# Editing a helical minibinder against Lon protease

This site on the ATP-dependent Lon protease of Methylobacterium poses a problem of mixed chemistry. Its largely helical surface sets small alanines beside bulky hydrophobic side chains, with charged groups among them. A binder has to cover the nonpolar parts while leaving those charges either a partner or access to water.

Target sequence: MNQLRLNVDLCDLAPTFRLWRHDIVHEADTAVALAAIAGGCEPSPETLARAPVLQAWRQTTNWFRQTVLAGIVSEHPTLADGLIRTSALRAIAIDLAWARTSTRFYRLGEPDILDAGAR

Starting minibinder, 91 residues: QLSSSYIIKQIFKALSKIYKFLIKFLKALKAKSPDDERKIIDKFIKALKTNYKDFIYQVKTSKDPKKILKSAKDLSDAIKDILKYLEKLLK

In silico complex, binder last:
């Protein structure tokens, strides 16, 4: 941020914009999604159909003590299938059909056997 | 457990962070821009500030999640208009 203000011509601003553009879009989209959820609106079927699937999932914490989901992802737009930890969990459906993280929705499959058994 | 109050705080935190970043970015861009571009940048800054003030007002005073949602959408749209402008200008 400080480097932007002091050392920038239009060429330097372009790399900085490209670096942050997607994060800004993600945060703005997440804010609107969370506002809709707070108002009782569930994500549309079209939105969920585009969302990756997280199987054998469980709630856990990351290094920064944020609640995240761990599980086996598929249909992710940028990640190969396999074991992941999500970004911070922001909302989860009461019926456990979906979750919203800081970056995207996930469709939730079966929870991890240990997590399900804890019920 | 994620309450509506907690969700609203997260929305406020996210949009405030974007707002602060974009104001700083647009001011840095303005400092390096010719006069005609400065007028355009000022228009975007004014629109962003107006929508941010409305969003803060709704978060502080509204008990109606629909009003908070509308103001968040309006602010998000203003943010995306700025991103669209910057994409054209900086490419």

The binder faces the site with helices 1 and 3. Every structure and outcome here is a computational prediction, and none is a bench measurement. Each mutant is made from and compared with the working design, the best so far. Target residues are always marked as such; all others are the binder's.

## 1. L2I/K24E/A28Y/S76Y

Loop residue L2 rests on target R90, K24 and A28 in helix 1 have no regular partner, and S76 in helix 3 grazes target A28 and V32. Together the edits seem to hurt predicted binding badly. The mutant cannot be placed reliably, so contacts do not reveal the cause.

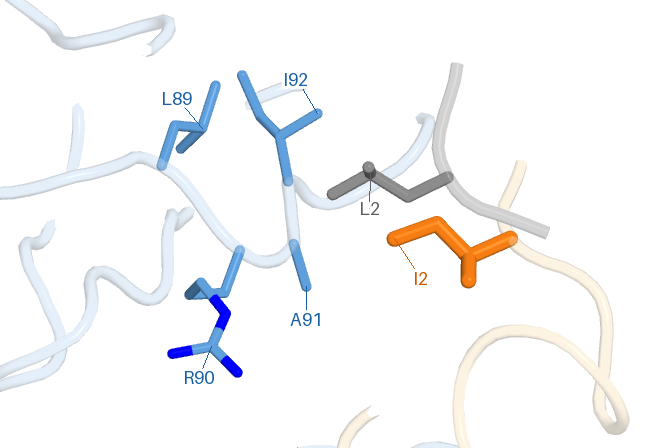
L2I beside target L89, R90, A91 and I92, with the old side chain gray, the new one orange and target residues blue. Each close-up shows one of several predicted models, with close polar atoms joined by dashes; the discussion ignores those that don't recur across predictions.

## 2. F25Y/S76A/L83E

F25 in helix 1 covers target L13, T16 and F17. In helix 3, S76 skims target A28 and V32, and L83 meets target I24. With these edits, the modelled interaction is essentially undisturbed, and the working design stays.

Y25 hydrogen-bonds to the backbone of target L13, A76 settles on target A28, and E83 forms a salt bridge with target R21. Positions 83 and 18 both lose target I24, which may offset these gains.

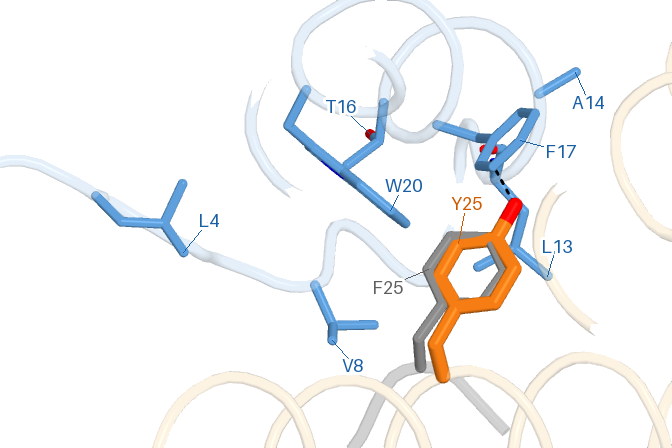
F25Y among target L13, T16, F17 and W20.

## 3. L2F/L22Q/L29K/E87Y

L2 touches target R90, L22 brushes target I24, L29 meets target L13, and E87 lies on target F17 while pairing with target R21. If we introduce these edits, we see much looser predicted binding. No dependable arrangement emerges. Making two helix 1 leucines polar may erode the hydrophobic face, but no edit is isolated.

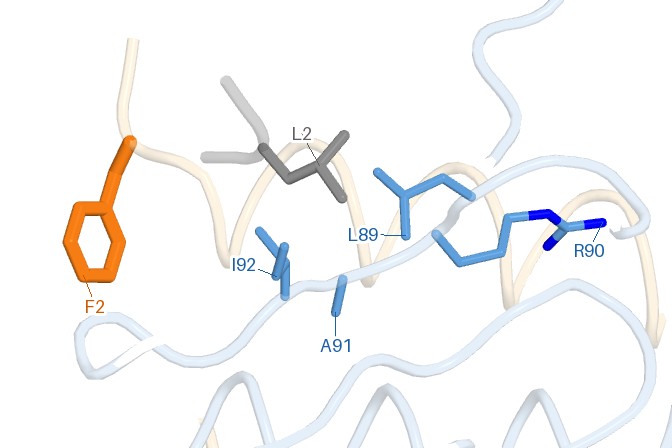
L2F, overlaid on the earlier design's pose, near target R90, A91 and I92.

## 4. L90F

L90 in helix 3 sits against target A14 and F17. This mutant's predicted engagement likely remains steady, and it is not kept. F90 adds target L13 and a backbone hydrogen bond to target R18, so the ring apparently fits without clear benefit.

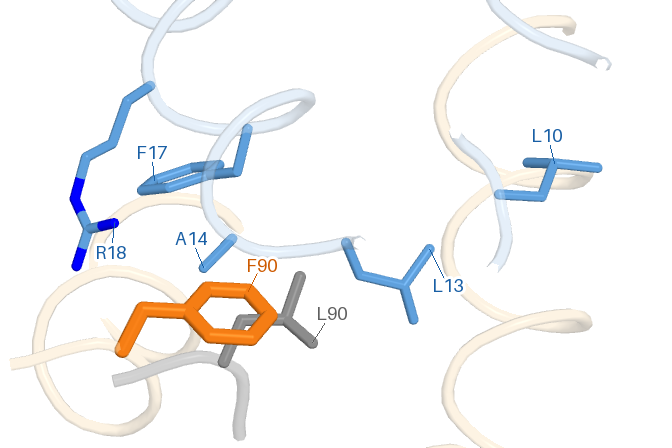
L90F with target L13, A14, F17 and R18.

## 5. P65V

P65 in helix 3 lies against target G39. The edit seems to hurt predicted binding severely, leaving no trustworthy placement. Proline restricts the backbone and valine is a poor helix former, so the cause may lie in the binder's own shape more than in this small contact.

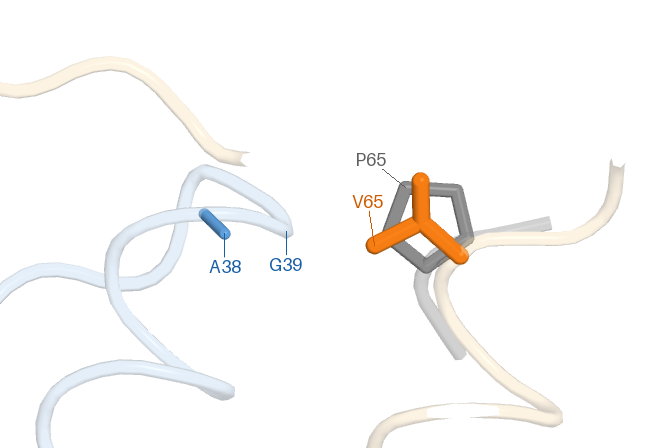
P65V, overlaid on the earlier design's pose, near target A38 and G39.

## 6. L2E/F21M/L90T

L2 contacts target R90, F21 in helix 1 contacts target W20 and I24, and L90 contacts target A14 and F17. Due to these edits, the computed interaction is heavily undermined. The bound geometry is uncertain. Lost hydrophobic bulk is a plausible cause, though it cannot be assigned to one position.

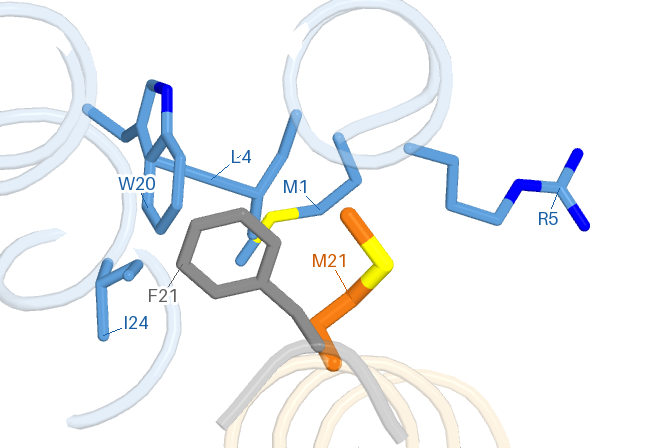
F21M near target L4, W20 and I24.

## 7. L15F

L15 in helix 1 rests on target A31. If we introduce L15F, we see tighter predicted binding, and this mutant becomes the working design.

F15 keeps the same partner, whose small side chain probably leaves room for a ring. Q10 gains target L34 and a hydrogen bond to the backbone of target R90, while L2 loses target R90 and I11 loses target A31. Some of the benefit may therefore come from helix 1 settling differently.

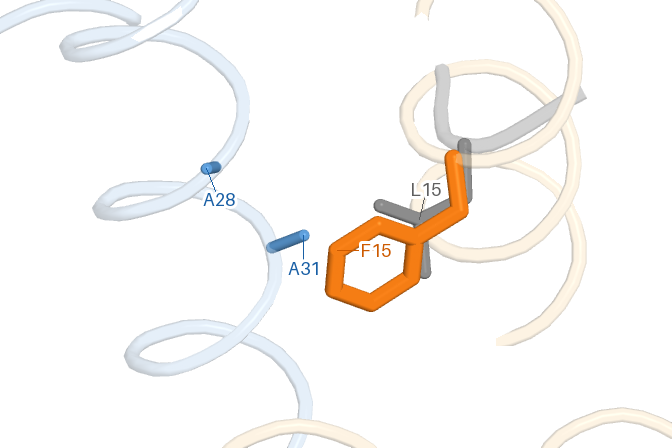
L15F facing target A28 and A31.

## 8. I7Y/R38K/L90F

I7 in helix 1 touches target L34 and A38, R38 in helix 2 has no lasting target contact, and L90 touches target A14 and F17. The mutant's predicted engagement likely intensifies, and all three edits are carried forward.

Y7 extends to target I37 and A91, K38 stays unengaged, and F90 again adds target L13 and R18. Since L90F alone is neutral in the starting design, the broader reach of tyrosine is an attractive explanation, but the edits may act together.

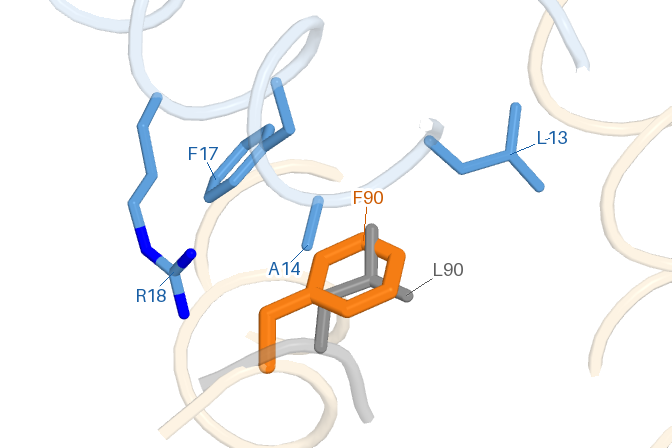
L90F beside target L13, A14, F17 and R18.

## 9. K32E/A72R/K80E

K32 in helix 1 hydrogen-bonds to the backbone of target L10. In helix 3, A72 grazes target V32 and A35, and K80 pairs with target D29. The set seems to hurt predicted binding greatly, and no reliable complex results. E80 could repel target D29, E32 could forfeit the hydrogen bond, and R72 could crowd the interface.

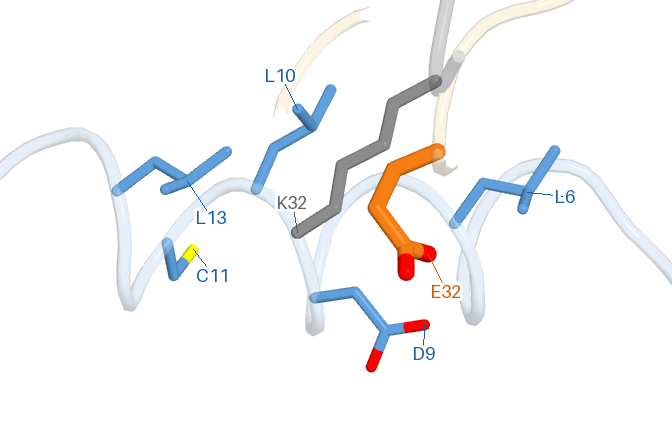
K32E near target D9, L10 and C11.

## 10. S4P

S4, early in helix 1, only brushes target A38. After S4P, the modelled interaction is undisturbed, and the edit is dropped. P4 has no regular partner; F15 gains target A28, while F21 loses target V8 and K32 its hydrogen bond. Proline is probably tolerated because a helix's first turn does not need its backbone NH.

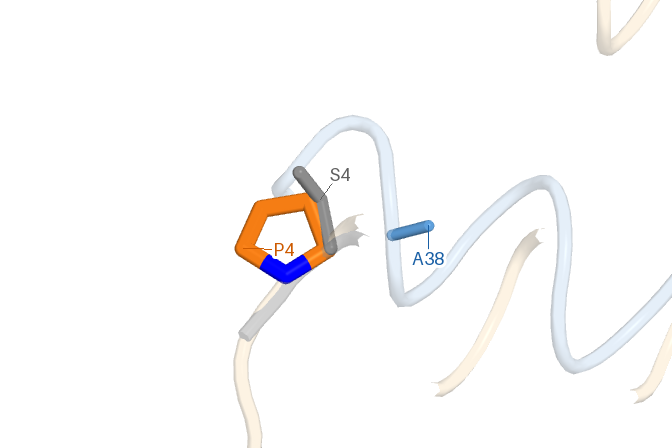
S4P beside target A38.

## 11. I8L

I8 in helix 1 makes no consistent target contact. If we introduce I8L, we see steady predicted binding, and the working design stays. L8 is also unengaged, though F15 picks up target A28. A conservative swap outside the contact face plausibly changes little.

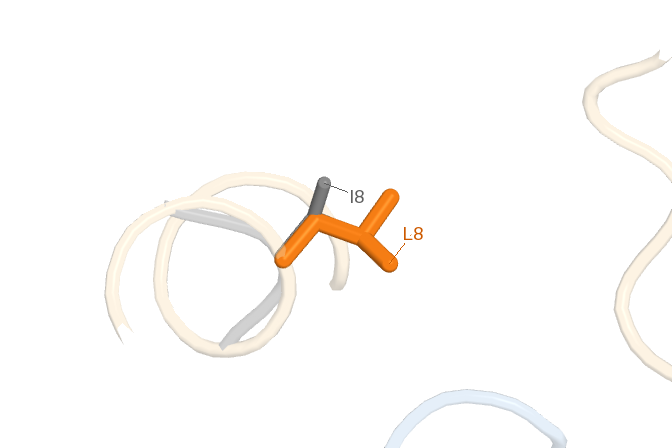
I8L, with no target residue close enough to draw.

## 12. A28K

The binder's A28 now lies against target L10. This mutant's predicted engagement likely holds level, and it is not adopted. K28 only skims target L13, and F21 loses target V8. Lysine may be flexible enough to turn its charge toward water.

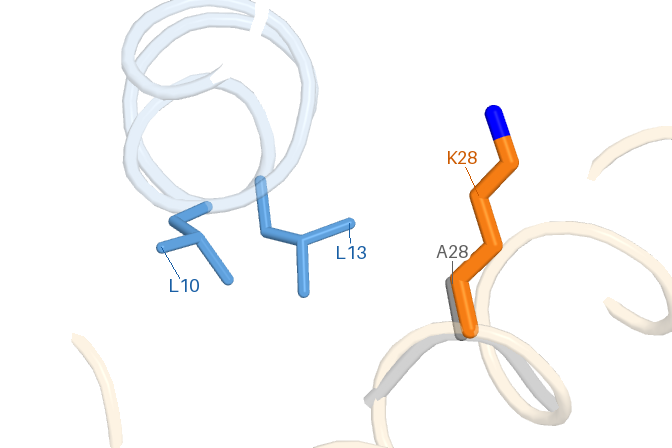
A28K near target L10 and L13.

## 13. S76W

S76 lightly touches target A28, D29 and V32. The edit seems to hurt predicted binding sharply.

W76 presses on target A28 and D29, and L83 and E87 gain packing on target F17 and R21, respectively. However, K80 loses its salt bridge to target D29 and K32 its hydrogen bond to target L10. The indole probably wedges into a gap better suited to a small residue, so added contact comes at the expense of fit.

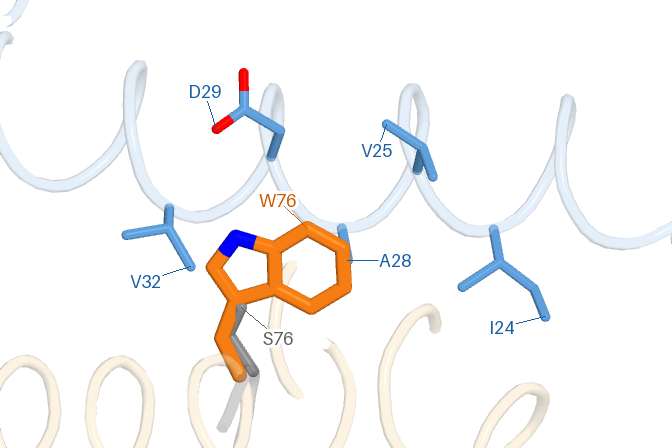
S76W facing target A28, D29 and V32.

## 14. F21Q

F21 spreads over target L6, V8, T16, W20 and I24. With F21Q, the computed interaction is about as strong as before, and the edit is not kept.

Q21 merely grazes target W20 and I24, and K32 loses its hydrogen bond. Meanwhile L22 and F25 take up target W20 and F15 gains target A28, so neighbours may compensate for the missing ring.

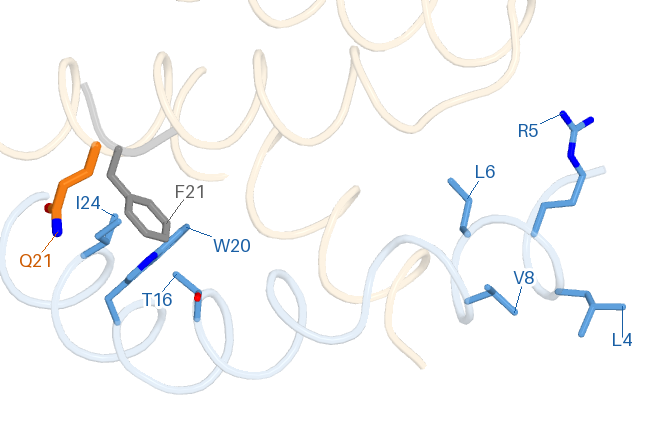
F21Q among target L6, V8, T16, W20 and I24.

## 15. F25P/A72R/K73M/F90W

F25 and F90 share target L13 and F17, A72 skims target V32 and A35, and K73 leans on target V32. If we introduce these edits, we see far looser predicted binding. There is no credible placement to inspect. Proline well inside helix 1 is one suspect, as is A72R, shared with mutant 9, but neither is tested alone.

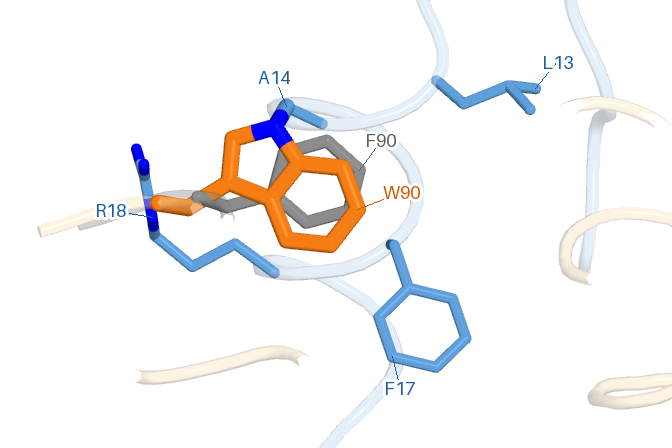
F90W near target L13, A14, F17 and R18.

## 16. I11F/K20Y/F25I/A28L

Along helix 1, I11 covers target A31, L34 and A35, and K20 brushes target L6. F25 covers target L13, T16 and F17, and A28 meets target L10. The mutant's predicted engagement likely remains steady, so the working design stands.

F11 keeps the same partners, Y20 has none, I25 touches target L13 and W20, and L28 reaches target V8. Helix 3 gains packing while other helix 1 residues lose some, suggesting an even trade among nonpolar contacts.

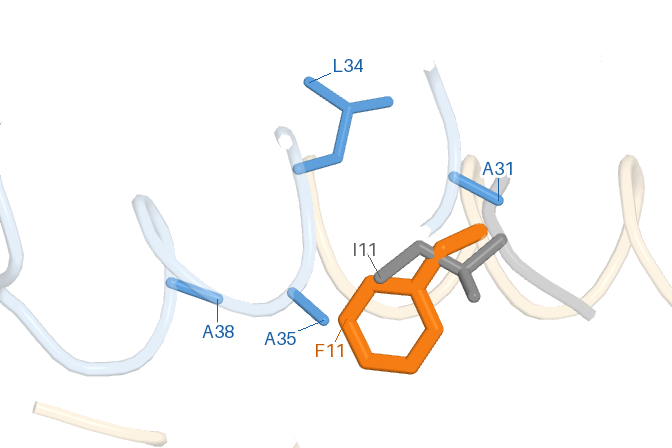
I11F against target A31, L34, A35 and A38.

## 17. A14M/F15K/S76A/K80R

The binder's A14, in helix 1, touches target E27, and F15 touches target A31. S76 grazes target A28, D29 and V32, and K80 pairs with target D29. The combination seems to hurt predicted binding a great deal.

M14 adds target T30, K15 stays on target A31, A76 makes only slight contact, and R80 keeps the salt bridge. Y7, I18 and F21 each lose some packing, although P65 and L83 gain some. Burying a charge at position 15 is a likely cost, but the other edits may contribute.

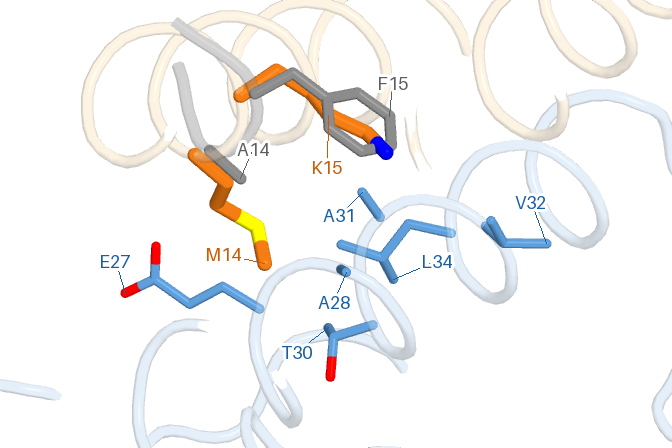
A14M and F15K near target E27, A28, T30 and A31.

## 18. K17R/F25Y/K80Y/K84A

K17 in helix 1 lies along target N2 and L4, and F25 covers target L13, T16 and F17. K80 pairs with target D29, while K84 in helix 3 is unengaged. With these edits, the modelled interaction is undisturbed, and none is retained.

R17 forms a salt bridge with target E27, Y25 hydrogen-bonds to the backbone of target L13, and Y80 hydrogen-bonds to target D29. A84 has no partner. The new polar contacts may balance the lost salt bridge.

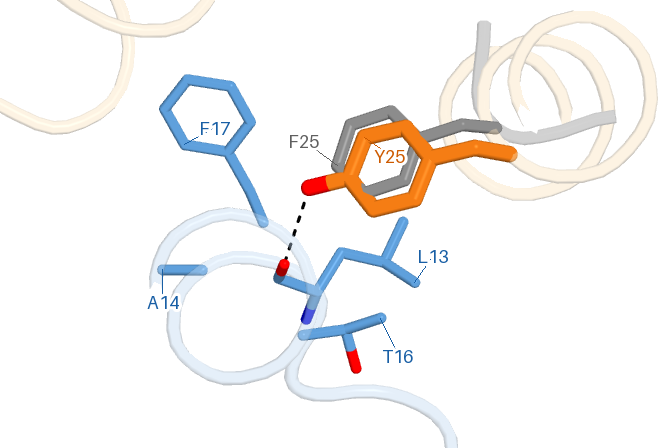
F25Y beside target L13, A14, T16 and F17.

## 19. Q1N/I8L/A14S/D36K

Terminal Q1 touches target I94 and the binder's A14 touches target E27, while I8 and helix 2 residue D36 have no regular partner. If we introduce these edits, we see tighter predicted binding, and all four enter the working design.

S14 stays against target E27 and hydrogen-bonds to both target E27 and R90. N1, L8 and K36 make no consistent target contact. A small hydroxyl serving two charged groups is the most visible explanation, and I8L alone is neutral, but A14S is not isolated.

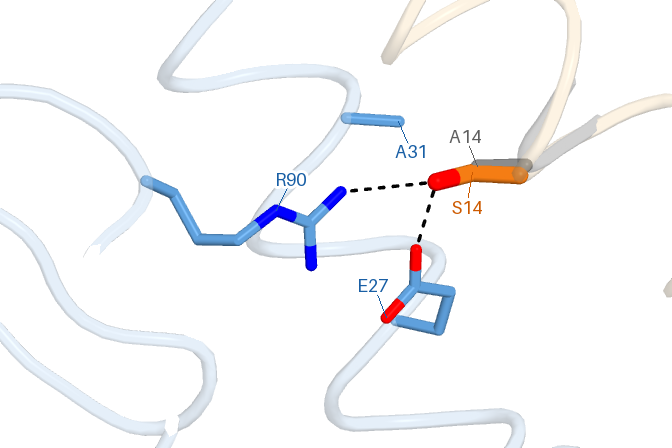
A14S with target E27, A31 and R90.

## The resulting design

The best design is mutant 19, which carries Q1N/I7Y/I8L/A14S/L15F/D36K/R38K/L90F. It is predicted to bind far better than the start, with a confidently modelled interface.

Final sequence: NLSSSYYLKQIFKSFSKIYKFLIKFLKALKAKSPDKEKKIIDKFIKALKTNYKDFIYQVKTSKDPKKILKSAKDLSDAIKDILKYLEKLFK

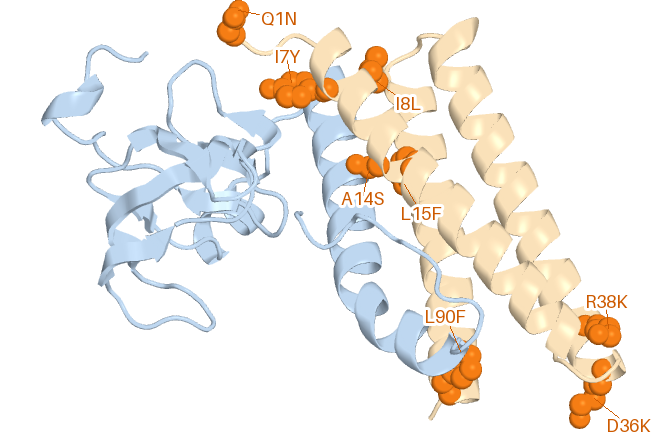
The whole final complex, with the target pale blue, the binder pale orange and side chains that differ from the start as orange spheres.

## What this target wants

The predictions favor a long hydrophobic face on helices 1 and 3. The clearest single gain is phenylalanine at 15, over target A31. Y7, from an improving combination, covers target I37, A38 and A91, while I11, I18 and L69 follow the target helix. F25, L29, L83, L86 and F90 gather around target L13 and F17. Positions 11, 25 and 90 accept more than one large, mostly nonpolar side chain, and position 21 even tolerates glutamine.

The favored design also gives polar groups partners: S14 for target E27 and R90, Q10 for target R90, K32 for the backbone of target L10, and K80 for target D29, where another hydrogen-bond donor may also serve.

Single edits argue for keeping proline at 65 and a small residue at 76. Less certainly, combined edits warn against a charge at 15, acidic residues at 32 and 80, arginine at 72 and proline at 25.